# Designing a minibinder against a winged helix-turn-helix domain

This site asked a binder to meet greasy side chains, exposed backbone and charges of both signs on a single surface. A loop rich in leucine and threonine lay between an acidic patch and helices bearing both acidic and basic residues. Covering such a surface displaces water from polar groups, which then need new partners.

The target was a winged helix-turn-helix domain-containing protein from Enterobacteriaceae, and the sequence may represent just one of its domains.

Target sequence: MVFVIDNRVFYRSEDGAIWPSGDEGSTVILTLTMNRLLTCLLEKHGQVLTRNELLDNVWDAHGLRSSSHTLNKYISELRKHFVQFGITDECITTVPRVGFMFNSDIDVRDITESTIADGRLKEDEESERLC

Starting minibinder, 79 residues: MDRYEDFEDLGLEEIIEDLEMRIPLFKRRGEEELLRRLIRIYRKVLREKAAEYRKIKDPELKREFEELYRRAAEILEEQ

Here is the predicted structure of the unmutated complex.
């Protein structure tokens, strides 16, 4: 599955590759844990995921040790990646005493890999096909 | 480009899981450059963890670390 984030960043959830549209040469490889964490947030875009849900799905389900401190660190690192791509650090929102949410104000679409050519969206084909 | 800081604190179990999942995936996708970058990063991380190994005093923890380290090193050596 590939996510298009803020109409400017592609994220391939299967392998954790993330890159700005039109610049595949700037591709970044997330850690496996960052890959899982970001995918959880994007699949539930606009919904608050509790700390326990995230710890369970990202660490415990994979036999890894977890803590709230580790979760906070990885959220912080993900924010830094988005800022480097020109996306506000508010794209991942802290909900006090509850958990985190991928901000509903940031556009997120999921697309098939067949709609991407050379690491960029096939804009001409997609717009013509549906209209 | 790649952020070593993201990887430097990973546990060996997490590193092994990543290598086992993403090496075949990158090969299947033809992502040779991404694979080389991942391998290079983890080789550096393992060198740093070797220094940590020498500081472990608890024999059981040291044995557990050594077992995981050997597994990770074998995977990387095959690449």
């Amino acid at each position: 599955m590939v996510f298009v984030i803020d109409n400017r960043v592609f994220y391939r959830s299967e392998d954790g590759a993330i890159w700005p549209s039109g610049d595949e040469g700037s591709t970044v490889i997330l850690t496996l844990t960052m890959n899982r964490l970001l995918t959880c947030l994007l699949e539930k875009h606009g919904q608050v995921l509790t700390r326990n849900e995230l710890l369970d799905n990202v660490w415990d389900a994979h036999g890894l040790r977890s803590s709230s401190h580790t979760l906070n660190k990885y959220i912080s690192e993900l924010r830094k990646h988005f800022v480097q791509f020109g996306i506000t650090d508010e794209c991942i929102t802290t909900v006090p005493r509850v958990g985190f949410m991928f901000n509903s104000d940031i556009d997120v679409r999921d697309i098939t890999e067949s709609t991407i050519a050379d690491g960029r969206l096939k804009e001409d084909e997609e717009s013509e096909r549906l209209c | 480009m790649d952020r070593y800081e993201d990887f430097e604190d990973l546990g060996l179990e997490e590193i092994i899981e990543d290598l086992e999942m993403r090496i075949p995936l990158f090969k299947r996708r033809g992502e040779e450059e991404l694979l080389r970058r991942l391998i290079r990063i983890y080789r550096k991380v393992l060198r740093e963890k070797a220094a940590e190994y020498r500081k472990i005093k608890d024999p059981e923890l040291k044995r557990e670390f050594e077992e995981l380290y050997r597994r990770a090193a074998e995977i990387l050596e095959e690449q």

In the starting model, the binder's first helix lay against target Thr31, Met34 and His81. Its second helix ran across target Leu32 toward the acidic Glu14 and Asp15, and its third reached target Thr27 and Ile29.

All structures and binding outcomes here were predicted by a model, and none was measured. A script chose the edits, and each mutant was made from and compared with the running best, initially the starting design.

1. Arg37Tyr lowered computed binding. In the binder's third helix, arginine had hydrogen-bonded to the backbone of target Thr27, whereas tyrosine rested against target Ile29. The new nonpolar contact apparently did not repay the loss of the hydrogen bond.

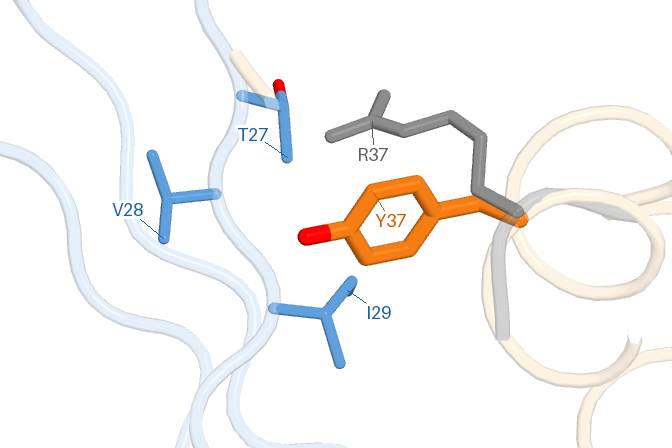
Arg37Tyr is shown with the old side chain in gray, the new one in orange, and target Thr27, Val28 and Ile29 in blue. Only one of the repeated predictions is pictured each time, with dashes for its possible hydrogen bonds; the text goes by what most predictions agree on, which may be fewer bonds.

2. Asp6Tyr and Arg29Asp together were strongly disfavored by the calculation. In the first helix, tyrosine kept aspartate's hydrogen bond to target His81 and spread over target Thr31, Met34 and Glu77. In the second, Arg29Asp gave up salt bridges to target Glu14, Asp15 and Glu113 and put a negative charge beside the first two. Repulsion was a plausible cause, although neither edit was tested alone.

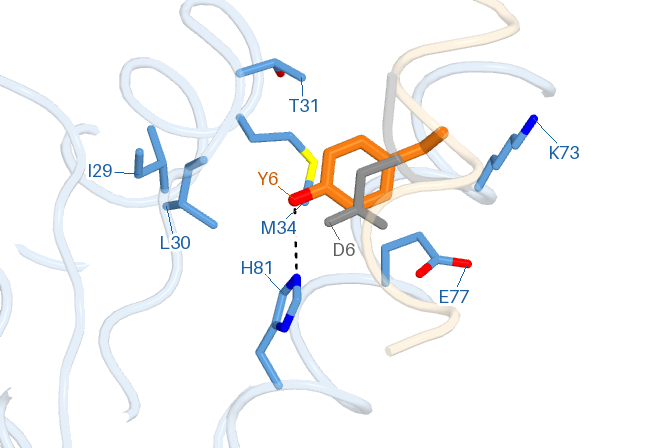
Asp6Tyr is shown among target residues including Thr31, Met34, Glu77 and His81.

3. With Phe26His, computed binding fell sharply. The phenyl ring on the second helix had lain against target Asp15, while the smaller, more polar histidine only grazed target Ile29. Binder Glu31 also lost its salt bridge to target Arg12. Gains elsewhere, including a bridge from binder Glu8 to target Lys73, seemed unable to compensate.

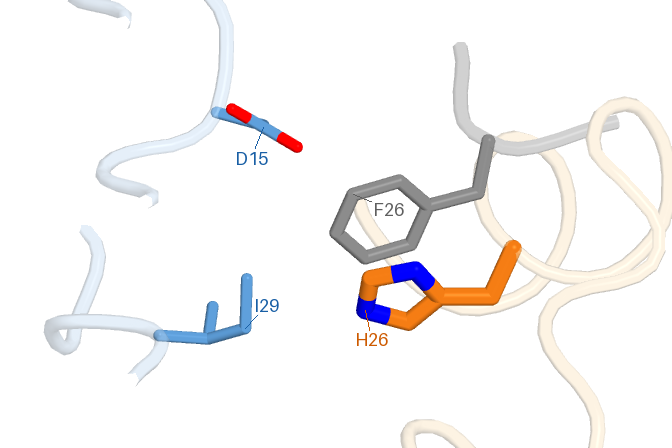
Phe26His appears beside target Asp15 and Ile29.

4. Arg3Phe with Asp18Lys sent computed binding far down. Binder Arg3, in the opening loop, had paired with target Glu77 and touched His81, and binder Asp18, in the second helix, had rested on target Leu32. The model could not place the mutant reliably, so its contacts and the share of each edit remained unknown.

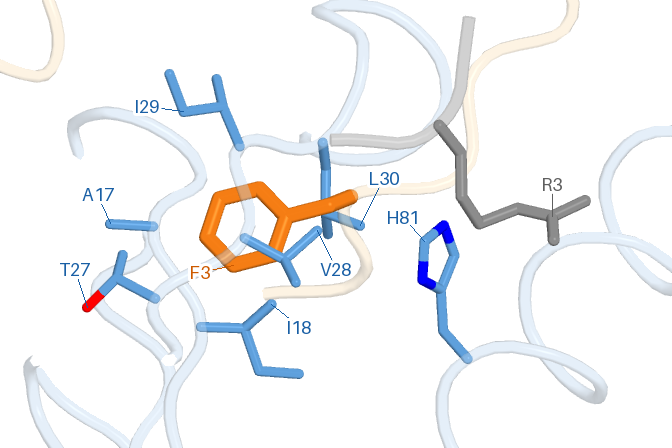
Arg3Phe is laid onto the earlier design's pose, near target residues including Val28, Ile29 and His81.

5. Phe7Gln was heavily disfavored. The ring on the first helix had covered target Thr31, but glutamine found no lasting partner. The binder shifted, separating its Arg3 from target His81 and its Asp6 from target Met34. This suggested that the hydrophobic ring helped seat that end of the binder.

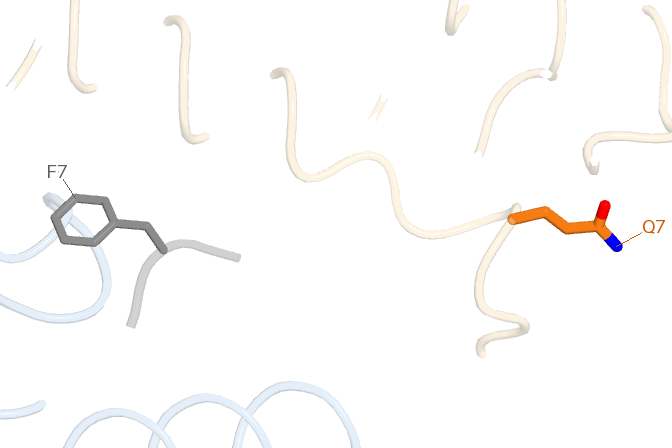
Phe7Gln is shown with the old binder laid onto the new pose and no target residue near enough to draw.

6. Phe7Val combined with Arg37Val produced a large drop in computed binding. Binder Val7 scarcely reached target Thr31, and binder Val37 offered nothing in place of the hydrogen bond to the backbone of target Thr27. The binder moved, and its Asp6 lost the hydrogen bond to target His81. Valine may have been too short at either position, and it is also a poor helix former.

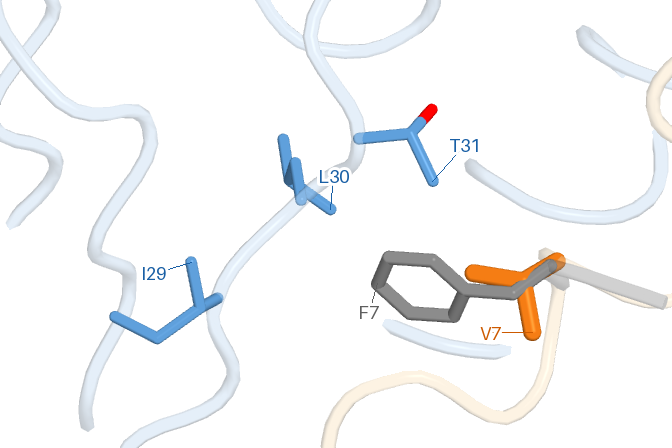
Phe7Val is drawn with target Ile29, Leu30 and Thr31.

7. For Met1Gln with Arg22Phe, computed binding went down steeply. The binder's terminal methionine had only brushed target Thr27 and Val28, whereas its Arg22, in the second helix, had hydrogen-bonded to the backbone of target Asp15 and Leu30. No dependable arrangement emerged for the mutant. Phenylalanine's side chain cannot make those bonds, which made it the likelier cause, though the pair could not establish that.

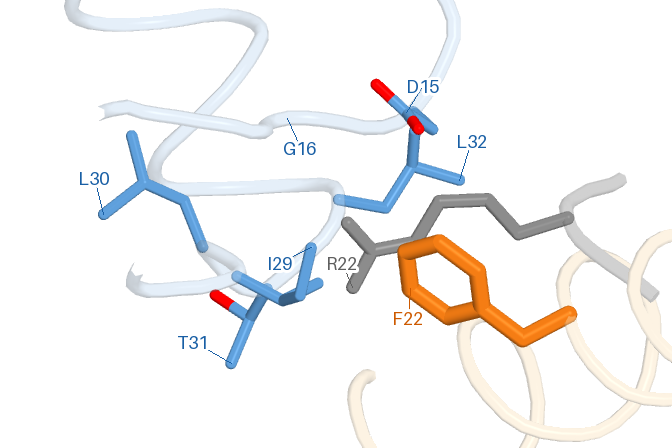
Arg22Phe is shown near target Asp15, Gly16 and Ile29 through Leu32.

8. Leu25Phe was disfavored by the calculation. Both side chains lay against target Glu14 and Asp15 from the second helix, but in the mutant binder Arg29 lost its salt bridge to target Asp15. The bulkier ring may have disturbed the arginine one turn away while finding no new partner itself.

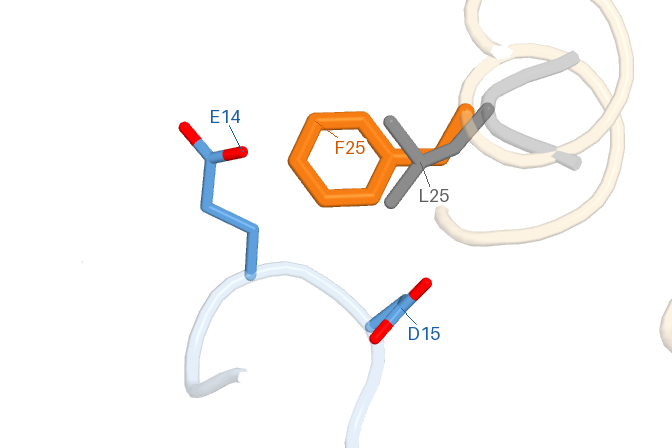
Leu25Phe appears next to target Glu14 and Asp15.

9. Glu17Asn raised computed binding. In the second helix, glutamate had touched target Leu32 and formed a salt bridge with target Arg36. Asparagine hydrogen-bonded to the same arginine, and binder Arg29 gained contact with target Glu14. A shorter, neutral amide may have cost less to remove from water, although the contacts alone did not explain the gain. This mutant became the running best.

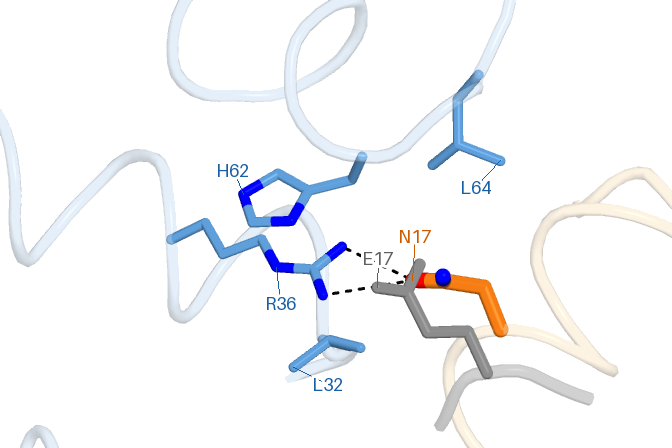
Glu17Asn is shown with target Leu32, Arg36, His62 and Leu64.

10. Asp6Gly cut computed binding severely. Aspartate had fitted against target Met34 and His81 and hydrogen-bonded to the histidine, while glycine made only glancing contacts. Binder Glu14 also lost its hydrogen bonds to target Thr33 and Tyr74. Removing the side chain probably cost an anchor, and glycine may have loosened the first helix as well.

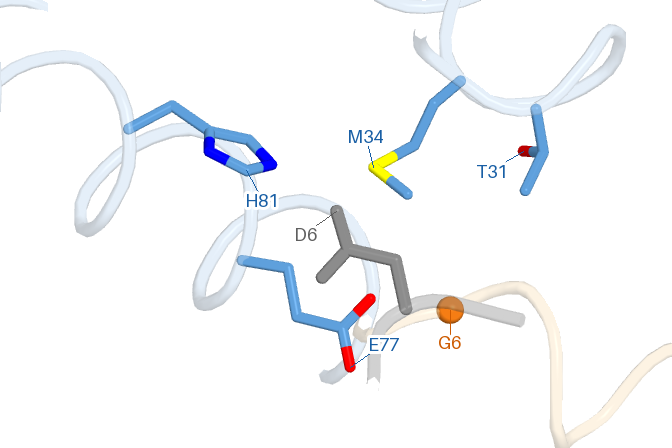
Asp6Gly is drawn with target Thr31, Met34, Glu77 and His81.

11. Asp6Asn was strongly disfavored too. The amide stayed against target Met34 and removed a negative charge from beside target Glu77, but neither it nor binder Arg3 held on to target His81. The carboxylate, a stronger hydrogen-bond acceptor, seemed worth more at the histidine than it cost in nearby repulsion.

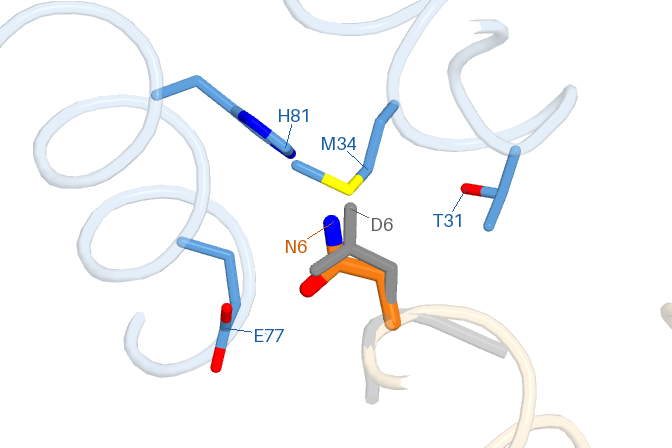
Asp6Asn appears among target Thr31, Met34, Glu77 and His81.

12. After Glu14His, computed binding was far lower. This binder glutamate, early in the second helix, had hydrogen-bonded to target Thr33 and Tyr74 and leaned on Leu64. The mutant's placement was too uncertain to interpret. A flexible carboxylate can accept bonds from separate hydroxyl groups, a geometry that histidine probably could not reproduce.

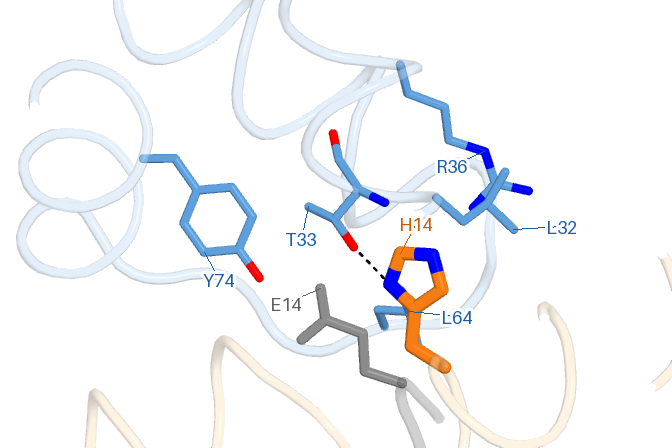
Glu14His is shown with target Leu32, Thr33, Arg36, Leu64 and Tyr74.

13. Asp18Glu brought computed binding down. The longer side chain kept the contact with target Leu32, bonded to its backbone and reached target Thr31. One turn away, however, binder Glu14 lost its hydrogen bonds to target Thr33 and Tyr74. The local gains may have come at the expense of more valuable interactions.

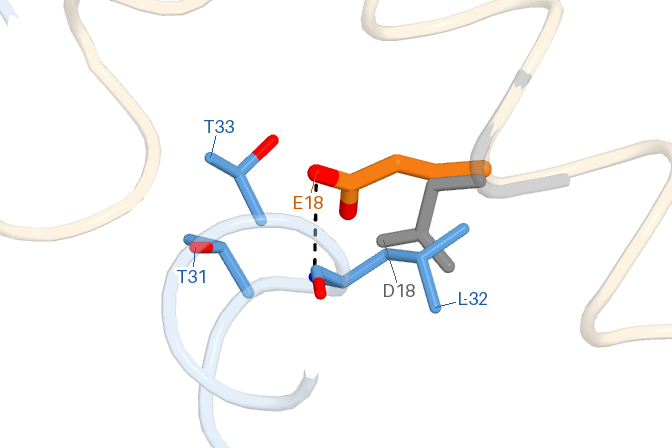
Asp18Glu appears beside target Thr31, Leu32 and Thr33.

14. Arg22Ala caused a large fall in computed binding. Arginine had bonded to the backbone of target Asp15 and Leu30 while lying against Leu32, and with alanine the model found no convincing way to dock the binder. This single edit suggested that the arginine anchored the binder by linking separate target loops.

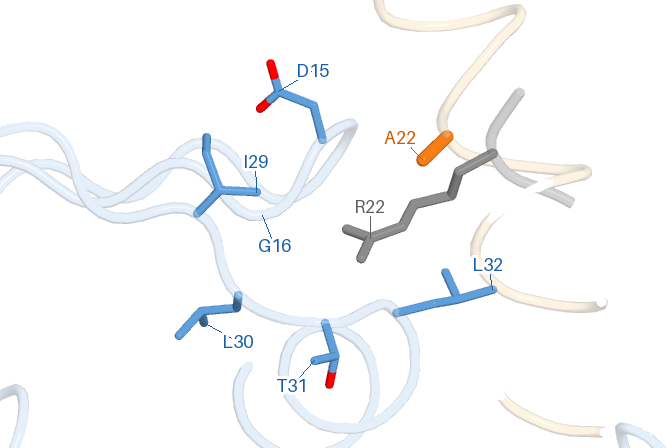
Arg22Ala is drawn near target Asp15, Gly16 and Ile29 through Leu32.

15. Arg22Asp was heavily disfavored by the calculation. Again no reliable complex was predicted. Aspartate lacks arginine's reach and cannot donate hydrogen bonds to backbone carbonyls, and its charge would probably have been unwelcome near target Asp15.

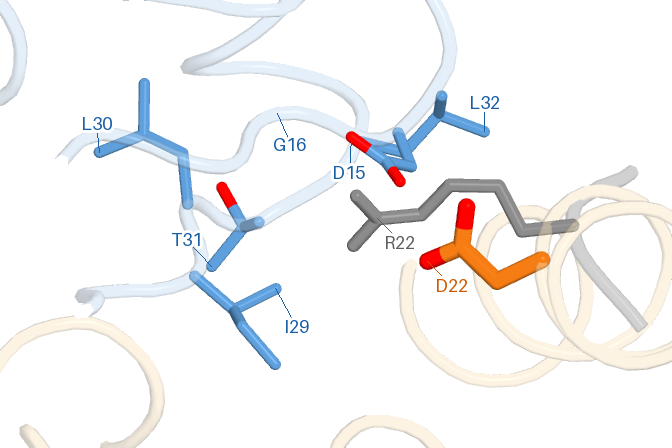
Arg22Asp is shown with target residues including Asp15, Leu30 and Leu32.

16. Arg3Gln and Asp18Pro together lowered computed binding greatly. The edits removed the charge that had paired with target Glu77 and the aspartate that had touched target Leu32, and the mutant's position was unresolved. Proline inside the second helix could have distorted it between binder Glu14 and Arg22, but its effect was not isolated.

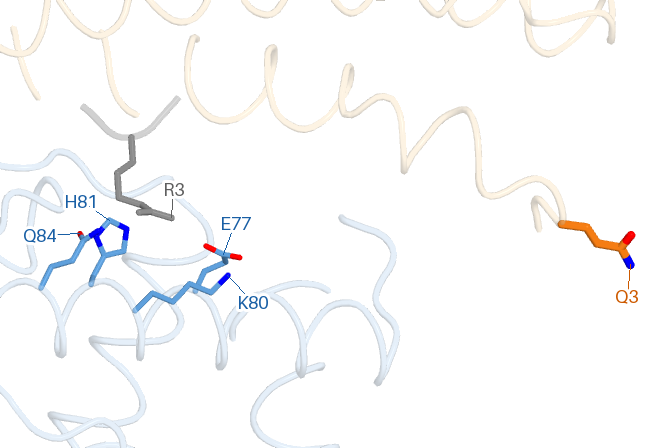
Arg3Gln is laid onto the earlier design's pose beside target Glu77, Lys80, His81 and Gln84.

17. With Arg3Pro and Met21Tyr, computed binding went up. In the opening loop, proline settled against target Val28, giving up arginine's contacts with target Glu77 and His81. In the second helix, tyrosine covered target Leu32 as methionine had. Binder Met1 also gained contact with target Gln84, binder Phe7 with target Leu30, and binder Asn17 with the backbone of target His62. A stiffer loop, a broader cover for the leucine, or both could have helped. Both edits were carried into the running best.

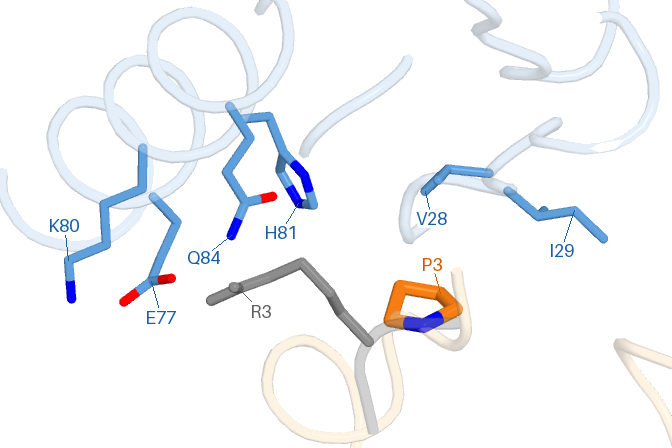
Arg3Pro is shown with target residues including Val28, Glu77, His81 and Gln84.

18. Arg22Phe, now as a single edit, drove computed binding far down. The ring lay against target Ile29, Thr31 and Leu32 but could not replace the hydrogen bonds to the target backbone. The binder shifted, parting its Phe26 from target Asp15 and its Glu31 from target Arg12. Alongside the alanine and aspartate mutants, this pointed to a need for a long hydrogen-bond donor.

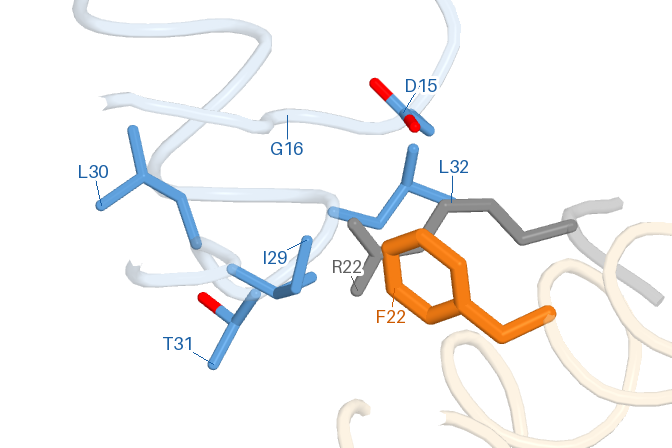
Arg22Phe appears with target Asp15, Gly16 and Ile29 through Leu32.

19. Tyr4Phe with Asp18Asn was strongly disfavored. In the first helix, phenylalanine reached target Ile29 where tyrosine had lacked a stable partner, and binder Asn18 stayed on target Leu32. Binder Pro3 gained a backbone hydrogen bond to target Ile29, but binder Met1, Phe26 and Glu31 lost their contacts with target Gln84, Asp15 and Arg12, respectively. Those losses may have outweighed the gains, though they could not be assigned to either edit.

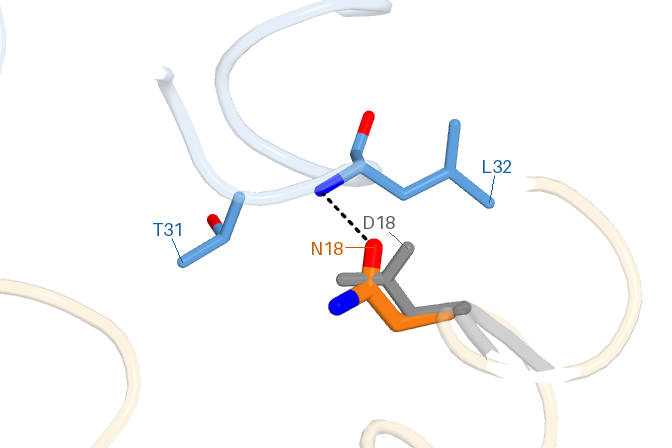
Asp18Asn is drawn beside target Thr31 and Leu32.

The best design overall was mutant 17, which carried Arg3Pro, Glu17Asn and Met21Tyr. Its computed binding was far above that of the starting design, and its interface was predicted with confidence.

Final sequence: MDPYEDFEDLGLEEIINDLEYRIPLFKRRGEEELLRRLIRIYRKVLREKAAEYRKIKDPELKREFEELYRRAAEILEEQ

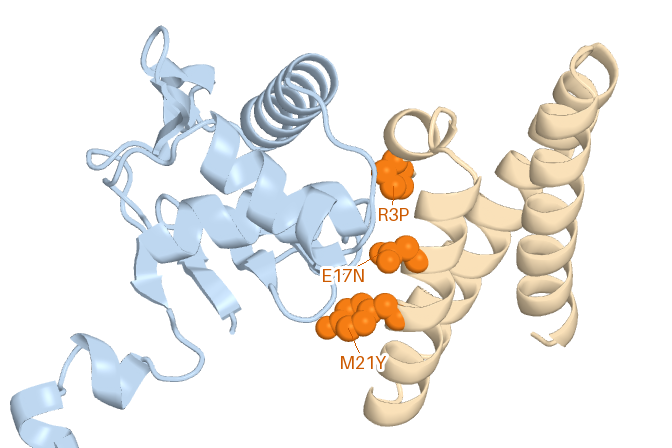
The whole final complex is shown with the target in pale blue, the binder in pale orange, and the side chains that differ from the start as orange spheres.

Against this target, the predictions favored well-placed polar anchors around nonpolar contacts. The clearest was binder Arg22, a long donor reaching the backbone of target Asp15 and Leu30. Carboxylates were favored at binder Glu14, facing target Thr33 and Tyr74, and at binder Asp6, facing target His81. So were phenyl rings at binder position 7, over target Leu30 and Thr31, and at position 26, against target Asp15.

Around these, the calculation preferred a small neutral amide at binder position 17 beside target Arg36, aspartate over glutamate at 18, leucine over phenylalanine at 25, and arginine over tyrosine at 37. Binder Pro3 on target Val28 and binder Tyr21 on target Leu32 were favored as a pair.

The predictions argued against replacing the anchors, even as conservatively as with Asp6Asn, and against adding length or bulk at the expense of a neighbor's polar contacts. An acid at binder position 29, facing the acidic patch, and a proline within the second helix also looked unfavorable, although that evidence came only from paired edits.